# Designing a nanobody against a Xylanimonas WXG100 protein

The target was a WXG100 family type VII secretion target from Xylanimonas, with this sequence: MSGKLGMNVGDVRKLGKSLKADADELDRVVRDITRTLNKTYWEGKDAQRFRNEWQGAHTKALKQVASALDTAGETARTNAEQQDQASN

The starting binder was a 120-residue nanobody: EVQLAESGGGLVEPGGSLRLSCAASGRTAGIRYMGWGRQAPGKQRELVATINHKGSTDYVDSVKGRFTISRDNAKNTVYLQMNSLKPEDTAVYYCNAFYSVGGIQVSESWGQGTQVTVSS

Co-folded model of the target and the binder:
Amino acid sequence: MSGKLGMNVGDVRKLGKSLKADADELDRVVRDITRTLNKTYWEGKDAQRFRNEWQGAHTKALKQVASALDTAGETARTNAEQQDQASN
Amino acid sequence: EVQLAESGGGLVEPGGSLRLSCAASGRTAGIRYMGWGRQAPGKQRELVATINHKGSTDYVDSVKGRFTISRDNAKNTVYLQMNSLKPEDTAVYYCNAFYSVGGIQVSESWGQGTQVTVSS
């Protein structure tokens, strides 16, 4: 009944939780790839260049995406809460 | 939005230690990551350590095992404990934060930097 004008409140809450969980998953992916690179025997200029790019630009980009997903999840949570309160 | 203030830099001999501090102020509730970057003369700035809102940490290889990032959530402050310092660690160290500004929009803040010099 409540929350049907523009959103299903329960589904939007679930979306919010899922987006935050996906953000945490990206943190784990970054950590796992970094660990794999550190354990992999691979020497030379190409290997060093790749490690530098991963630890610099690629890791930063993934952290920015994780932050955006977490922010979107919080926005979804907040909007669902506001709609729930207004529908009481 | 978020302002960052670093402290704790200085001159130290090789093998020595320093502890950097960074206090965040402003709208700190939306911060997902805080961390430290550094920029040596003639080089690009690089992130060297980050900590997320749940305390999970990440380090570049060159500092792993020697640097430890930690966070005091009650004070919105992060610390970088730097041990076994080497001349290669000489750089300006900048505090960094990623935080929400609304919707899916995220912003990044950097502090003004604190000099760390490792020299005998």

The site lay on the target's helices, taking in residues between A23 and N38 and between K60 and T71. Numbering runs sequentially along each chain, without an antibody scheme. All structures and outcomes here were computed, and none was measured in a laboratory.

Each design was built from the best one so far, called the baseline. Changes always refer to the nanobody, and target residues are marked as such. The first baseline was the starting nanobody, which could not be placed reliably on the target.

## Design 1: K54V and I104F

The K54V/I104F variant performed worse than the baseline in the prediction. It replaced a positive charge in CDR2 with a hydrophobic side chain and put an aromatic ring in CDR3. Neither version had a dependable pose, so contacts could not explain the difference. Both changes were dropped.

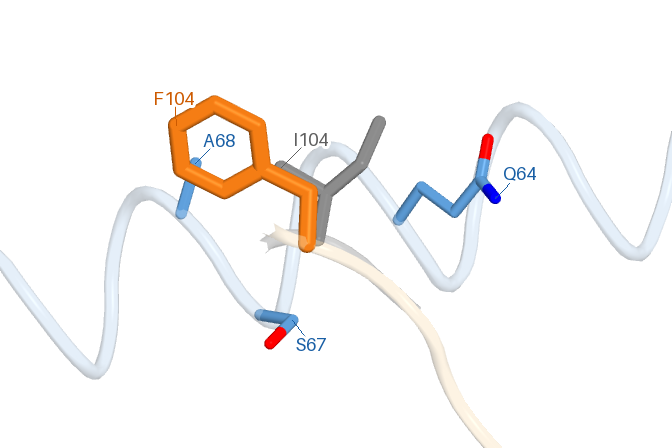
I104F beside target Q64, S67 and A68, with the old binder overlaid on the new pose, the old side chain gray, the new one orange and target residues blue. Dashes in these pictures mark polar contacts in a single prediction; the text counts only contacts that most of the models share.

## Design 2: S56M and F98I

The affinity of S56M/F98I was estimated to be higher than the baseline's, and a defined pose emerged. In CDR2, M56 lay against target D27 and R31, while I98 in CDR3 rested on target K63. Arginine and lysine have long hydrocarbon stems, which plausibly suited these nonpolar side chains. Both changes were carried forward, their separate contributions unknown.

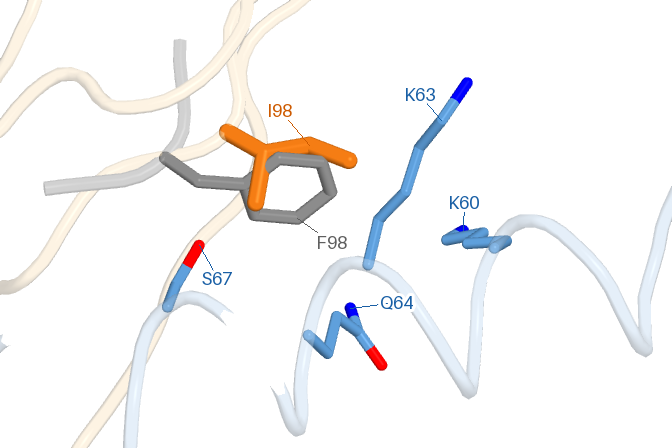
F98I with target K60, K63, Q64 and S67.

## Design 3: H53D, D58E, Q105G and V106P

All told, H53D/D58E/Q105G/V106P was predicted to bind much more strongly. In CDR2, D58 had only grazed target V30, R31 and T34, whereas the longer E58 formed a salt bridge with target K63. H53 had brushed target D24, and D53 now sat near target D70, a potentially repulsive pairing. In CDR3, position 105 made no lasting contact as either residue, and P106 kept only target Q64 of the Q64, S67 and A68 that valine had covered.

Elsewhere, the nanobody's Y33, I98 and S100 gained packing against target A66, Q64 and S67, respectively. Its D61 left target N38, and its K64 moved away from the like charge of target R35. This suggested a broader reseating, which no single change could be credited with. All four entered the baseline.

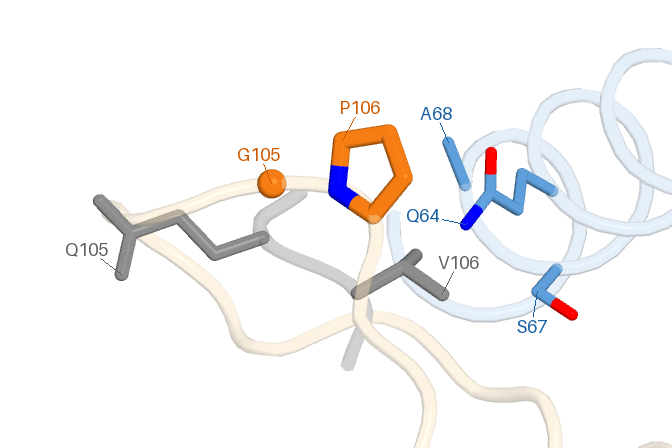
V106P and Q105G with target Q64, S67 and A68.

## Design 4: Y33F and I98F

The modelled interface of Y33F/I98F was much poorer than the baseline's, and no reliable pose remained. Y33 in CDR1 had hydrogen-bonded to target D27 while packing against target D27, K63 and A66. Phenylalanine kept the ring but lacked the hydroxyl. At position 98, it may also have fitted target K63 and Q64 less well than isoleucine. The baseline was retained.

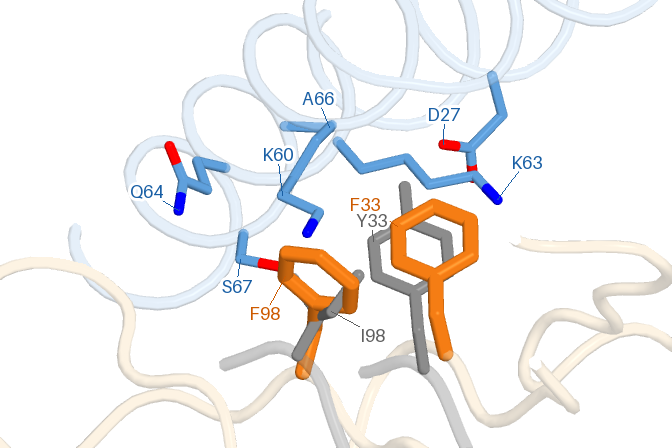
Y33F and I98F with target D27, K63, Q64 and A66.

## Design 5: Y33E, N52L, M56L and Y99T

The Y33E/N52L/M56L/Y99T variant was expected to bind far more weakly than the baseline and was discarded. Y33 and the CDR2 residue N52 had both hydrogen-bonded to target D27, which glutamate would tend to repel and leucine could not bond with. M56 had also packed there, while Y99 in CDR3 had merely skimmed target S67. With the pose unresolved, these effects could not be separated.

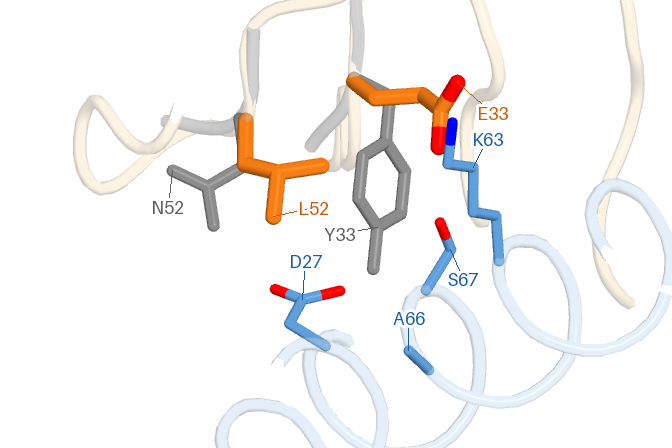
Y33E and N52L overlaid on the baseline pose, with target D27, K63 and A66.

## Design 6: Y33F, N52D, S100N and S107A

For predicted binding, Y33F/N52D/S100N/S107A was strongly detrimental, leaving no dependable pose. Both hydrogen-bond donors to target D27 were altered, one of them to a like charge. In CDR3, asparagine added bulk where S100 had nestled against target S67 and A68, while S107 had had little contact with target Q64 to lose. None of the changes was kept.

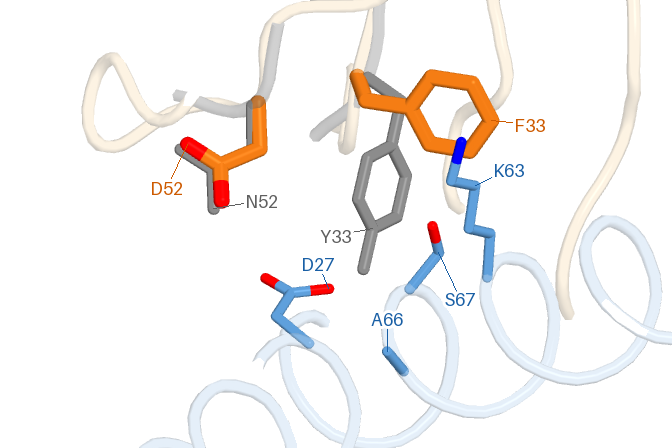
Y33F and N52D overlaid on the baseline pose, with target D27, K63 and A66.

## Design 7: R32Y and Y33D

In the model, R32Y/Y33D performed far worse than the baseline, and its placement became uncertain. R32 in CDR1 had formed salt bridges with target D24, D27 and D70, hydrogen-bonded to the backbone of target A23, and packed against target A23, A66 and S67. Removing its charge while adding an aspartate next door probably suited this acidic patch poorly. The pair was dropped.

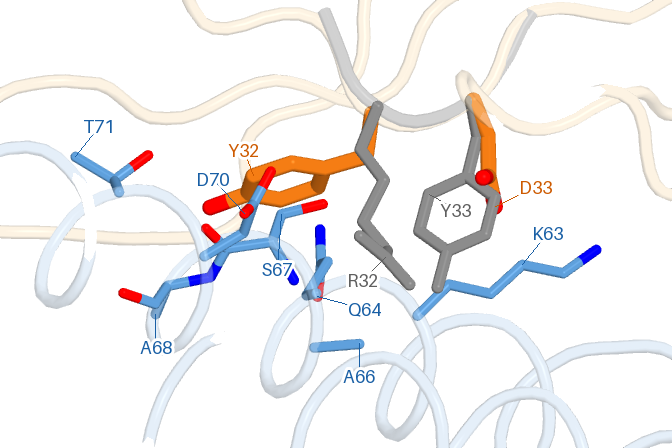
R32Y and Y33D overlaid on the baseline pose, with target K63, A66, S67 and D70.

## Design 8: R32M and Y99F

The estimated affinity of R32M/Y99F fell far below the baseline's, which stayed in place. Methionine preserved much of arginine's length but could form no salt bridges, and the variant lacked a settled pose. Since Y99 had been only at the fringe of target S67, the missing charge was the likelier cause.

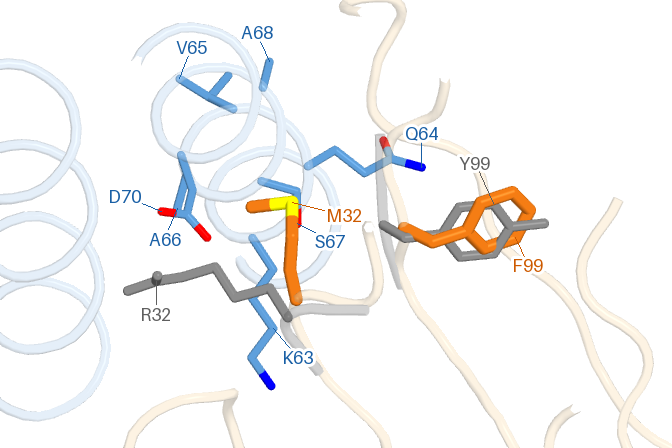
R32M and Y99F overlaid on the baseline pose, with target A66, S67 and D70.

## Design 9: N52L and D53S

Overall, N52L/D53S was predicted to bind much more weakly, although it retained a pose. L52 packed against target D27 where asparagine had made a hydrogen bond, and R32 lost its packing on target S67. S53 removed the like-charge pairing with target D70 but made no lasting contact. Any relief was apparently outweighed, perhaps by the cost of covering a carboxylate with leucine. Neither change was adopted.

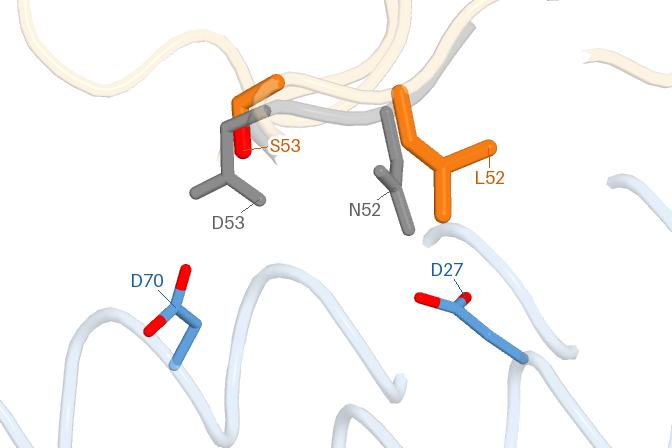
N52L and D53S with target D27 and D70.

## Design 10: Y33F and I98E

The computed interface of Y33F/I98E was far inferior to the baseline's. Glutamate might in principle have paired with target K63, but it gave up isoleucine's nonpolar packing there, and F33 again lacked the hydroxyl for target D27. No trustworthy pose was found, and the design was set aside.

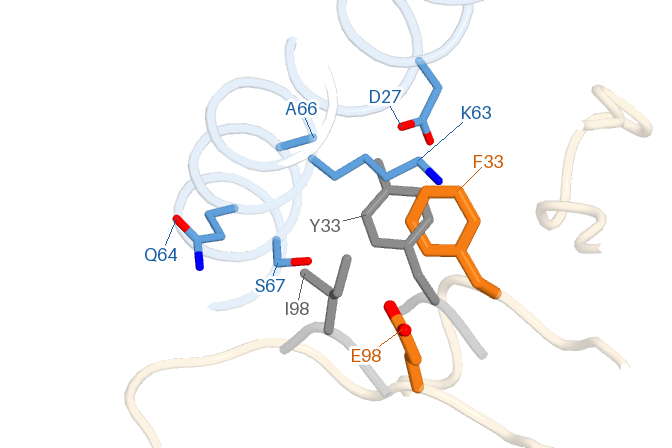
Y33F and I98E with target D27, K63, Q64 and A66.

## Design 11: N52S and S107T

The N52S/S107T variant was expected to show stronger binding than the baseline. S107 had scarcely reached target Q64, whereas T107 both hydrogen-bonded to it and packed against it, as P106 lost that contact. Threonine's extra methyl group may have added surface and steadied the hydroxyl.

S52 gave up the hydrogen bond to target D27 and only brushed it. That bond was therefore dispensable here, and its loss alone was unlikely to explain Design 9. Both changes joined the baseline.

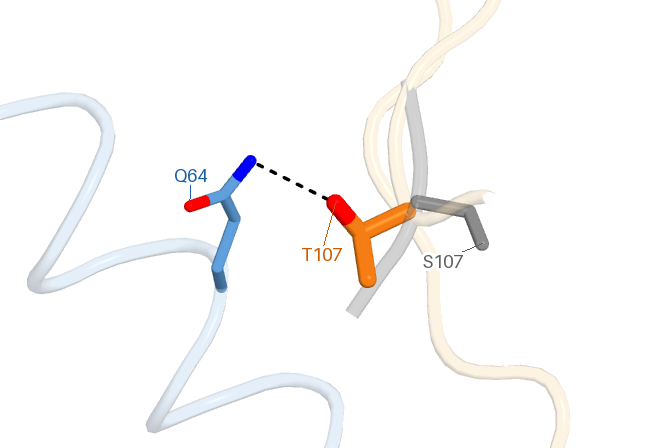
S107T with target Q64.

## Design 12: I98P and Y99W

I98P/Y99W was highly detrimental to predicted binding. P98 lost isoleucine's packing on target K63 and Q64 and only grazed target S67, as did the larger W99. R32 gained packing on target D70, but T107 lost its packing on target Q64. Proline may have been too short, or may have distorted CDR3. The baseline stood.

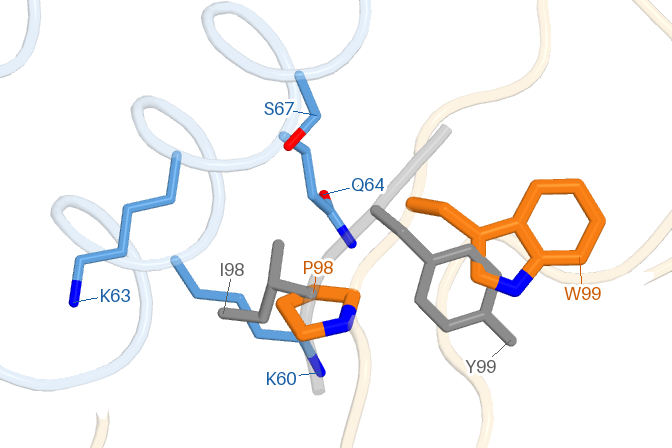
I98P and Y99W with target K63, Q64 and S67.

## Design 13: Y33F, M56F, S100F and T107S

Against the target, Y33F/M56F/S100F/T107S was computed to perform far worse than the baseline and was not kept. Rigid rings replaced the flexible M56 on target D27 and R31 and the small S100 on target S67 and A68, possibly crowding both spots. The Y33 hydroxyl and T107 methyl were also gone. Without a reliable pose, no one cause could be identified.

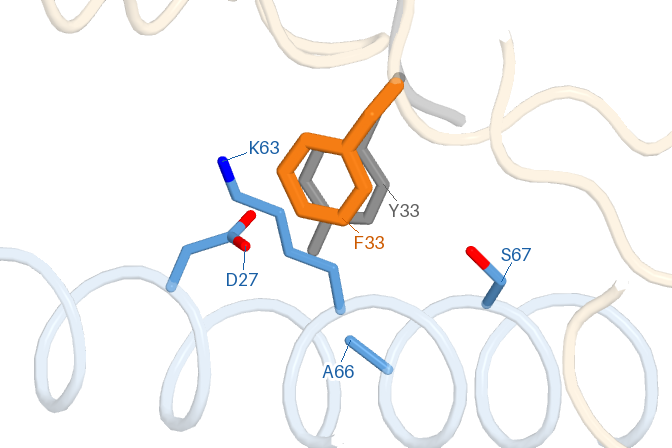
Y33F overlaid on the baseline pose, with target D27, K63 and A66.

## Design 14: E58D and T107S

The affinity of E58D/T107S was estimated to be lower than the baseline's, so both reversions were dropped. D58 still formed the salt bridge with target K63. S107, however, lost both the hydrogen bond and the packing with target Q64, although P106 regained contact there. This pointed to threonine's value, without excluding a cost from the shorter acid.

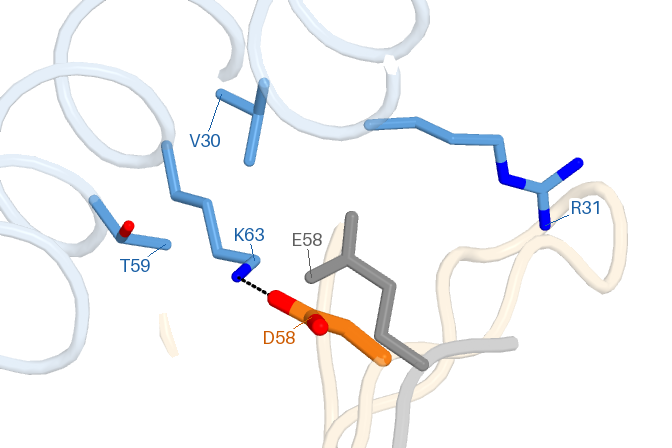
E58D with target V30, R31 and K63.

## Design 15: Y33D and M56R

On balance, Y33D/M56R was predicted to bind far more weakly, with no well-defined pose. Aspartate removed the ring and brought negative charge toward target D27. Arginine at position 56 might have paired with that same residue, but it could also have been repelled by target R31, against which the neutral methionine had packed. The baseline was unchanged.

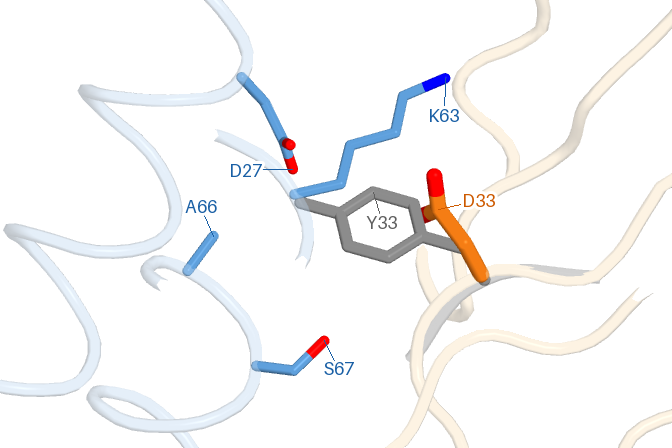
Y33D overlaid on the baseline pose, with target D27, K63 and A66.

## Design 16: G102P and E108I

The modelled interface of G102P/E108I was much worse than the baseline's, and these CDR3 changes were discarded. E108 had packed against target K60 and formed a salt bridge that isoleucine could not make. G102 had touched target T71 only lightly, but proline would restrict the loop's backbone. Either change could have accounted for the loss of a dependable pose.

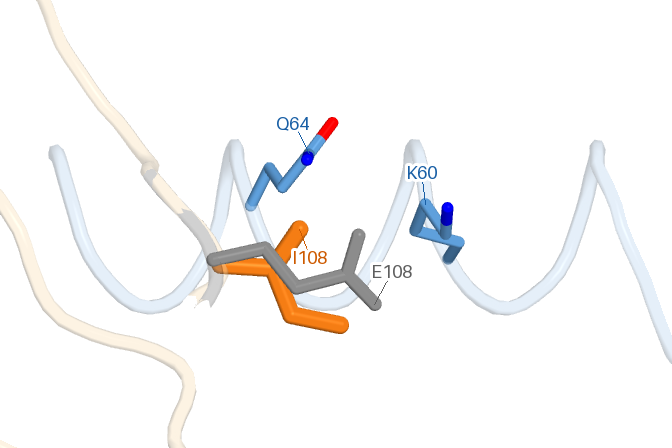
E108I overlaid on the baseline pose, with target K60 and Q64.

## Design 17: Y33W and S100Y

The Y33W/S100Y variant was expected to bind much more weakly than the baseline. Tryptophan remained aromatic but offered a different shape and donor position to target D27. Tyrosine may have been too large for serine's place against target S67 and A68. The variant could not be placed reliably and was dropped.

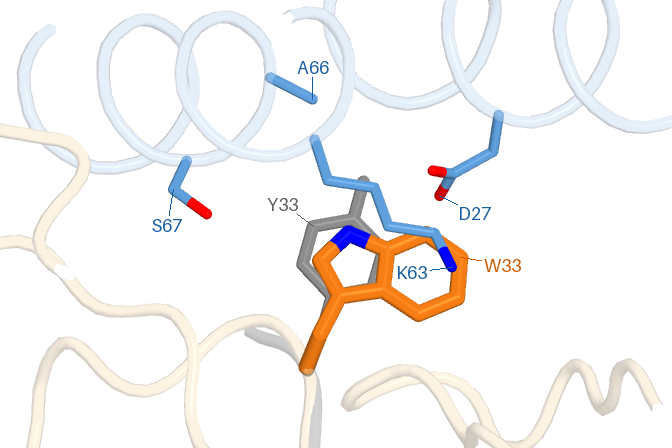
Y33W overlaid on the baseline pose, with target D27, K63 and A66.

## Design 18: Y33S and Y99K

For computed binding, Y33S/Y99K was severely detrimental, and the pose was again uncertain. Serine kept a hydroxyl but probably lacked the reach to bond with target D27 or cover target K63 and A66. Lysine added a charge at a position that had hardly engaged the target. Neither was carried forward.

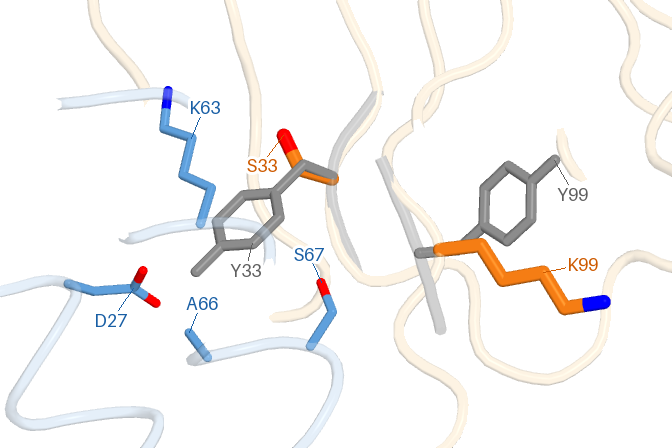
Y33S and Y99K overlaid on the baseline pose, with target D27, K63 and A66.

## Design 19: R32H and I98R

The R32H/I98R variant performed far worse than the baseline in the prediction and had no settled pose. Histidine, shorter and mostly uncharged, was a poor substitute for an arginine spanning target D24, D27 and D70. R98 also brought positive charge to where isoleucine had rested on target K63. The pair was rejected.

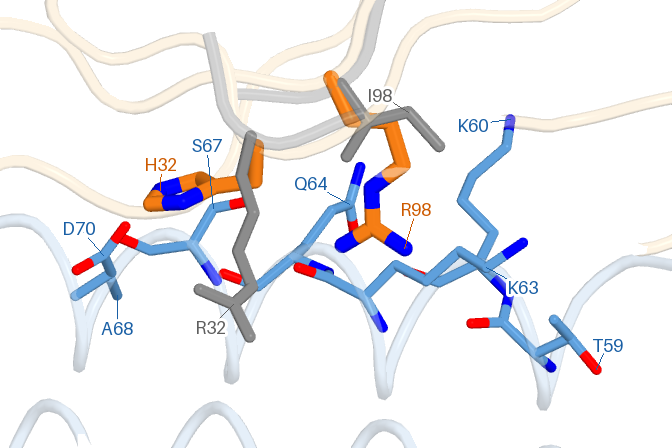
R32H and I98R overlaid on the baseline pose, with target K63, Q64, S67 and D70.

## The resulting nanobody

The best overall was Design 11, with this sequence: EVQLAESGGGLVEPGGSLRLSCAASGRTAGIRYMGWGRQAPGKQRELVATISDKGMTEYVDSVKGRFTISRDNAKNTVYLQMNSLKPEDTAVYYCNAIYSVGGIGPTESWGQGTQVTVSS

It carried N52S, H53D, S56M, D58E, F98I, Q105G, V106P and S107T. Its interface was modelled with confidence, and its predicted binding was far better than that of the starting nanobody.

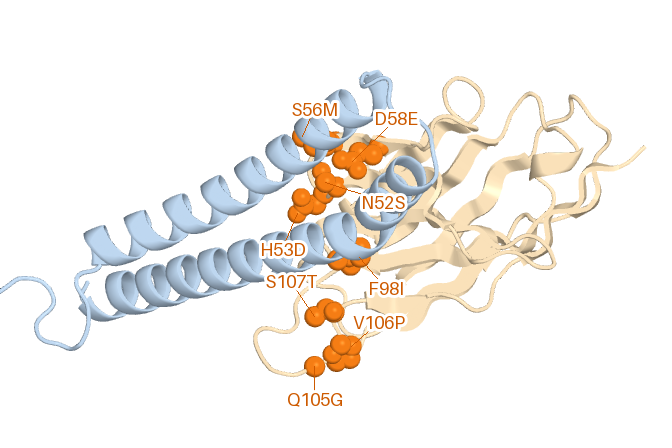
The whole final complex, with the target pale blue, the nanobody pale orange and side chains that differ from the start shown as orange spheres.

## What this target wants from a binder

The predictions favored complementary charges on two patches. The acidic target residues D24, D27 and D70 were met by R32, with K54 adding a salt bridge to target D24. The basic target residues K63 and K60 were met by E58 and E108, respectively, with T50 also hydrogen-bonding to target K63.

Between these patches, they favored tyrosine at position 33, whose ring covered target K63 and A66 while its hydroxyl reached target D27. Around it, the preferred side chains were flexible methionine at 56, branched aliphatic isoleucine at 98, small serine at 100, and threonine at 107 for target Q64. Serine sufficed at 52, and D53 was tolerated despite its like-charged neighbor.

Every design that replaced R32 or Y33 lost its reliable pose. The predictions also disfavored leucine or aspartate at 52, a ring or charge at 98, bulk at 100, and loss of the acid at 108. Because changes always came in groups, these preferences remained inferences from recurring patterns.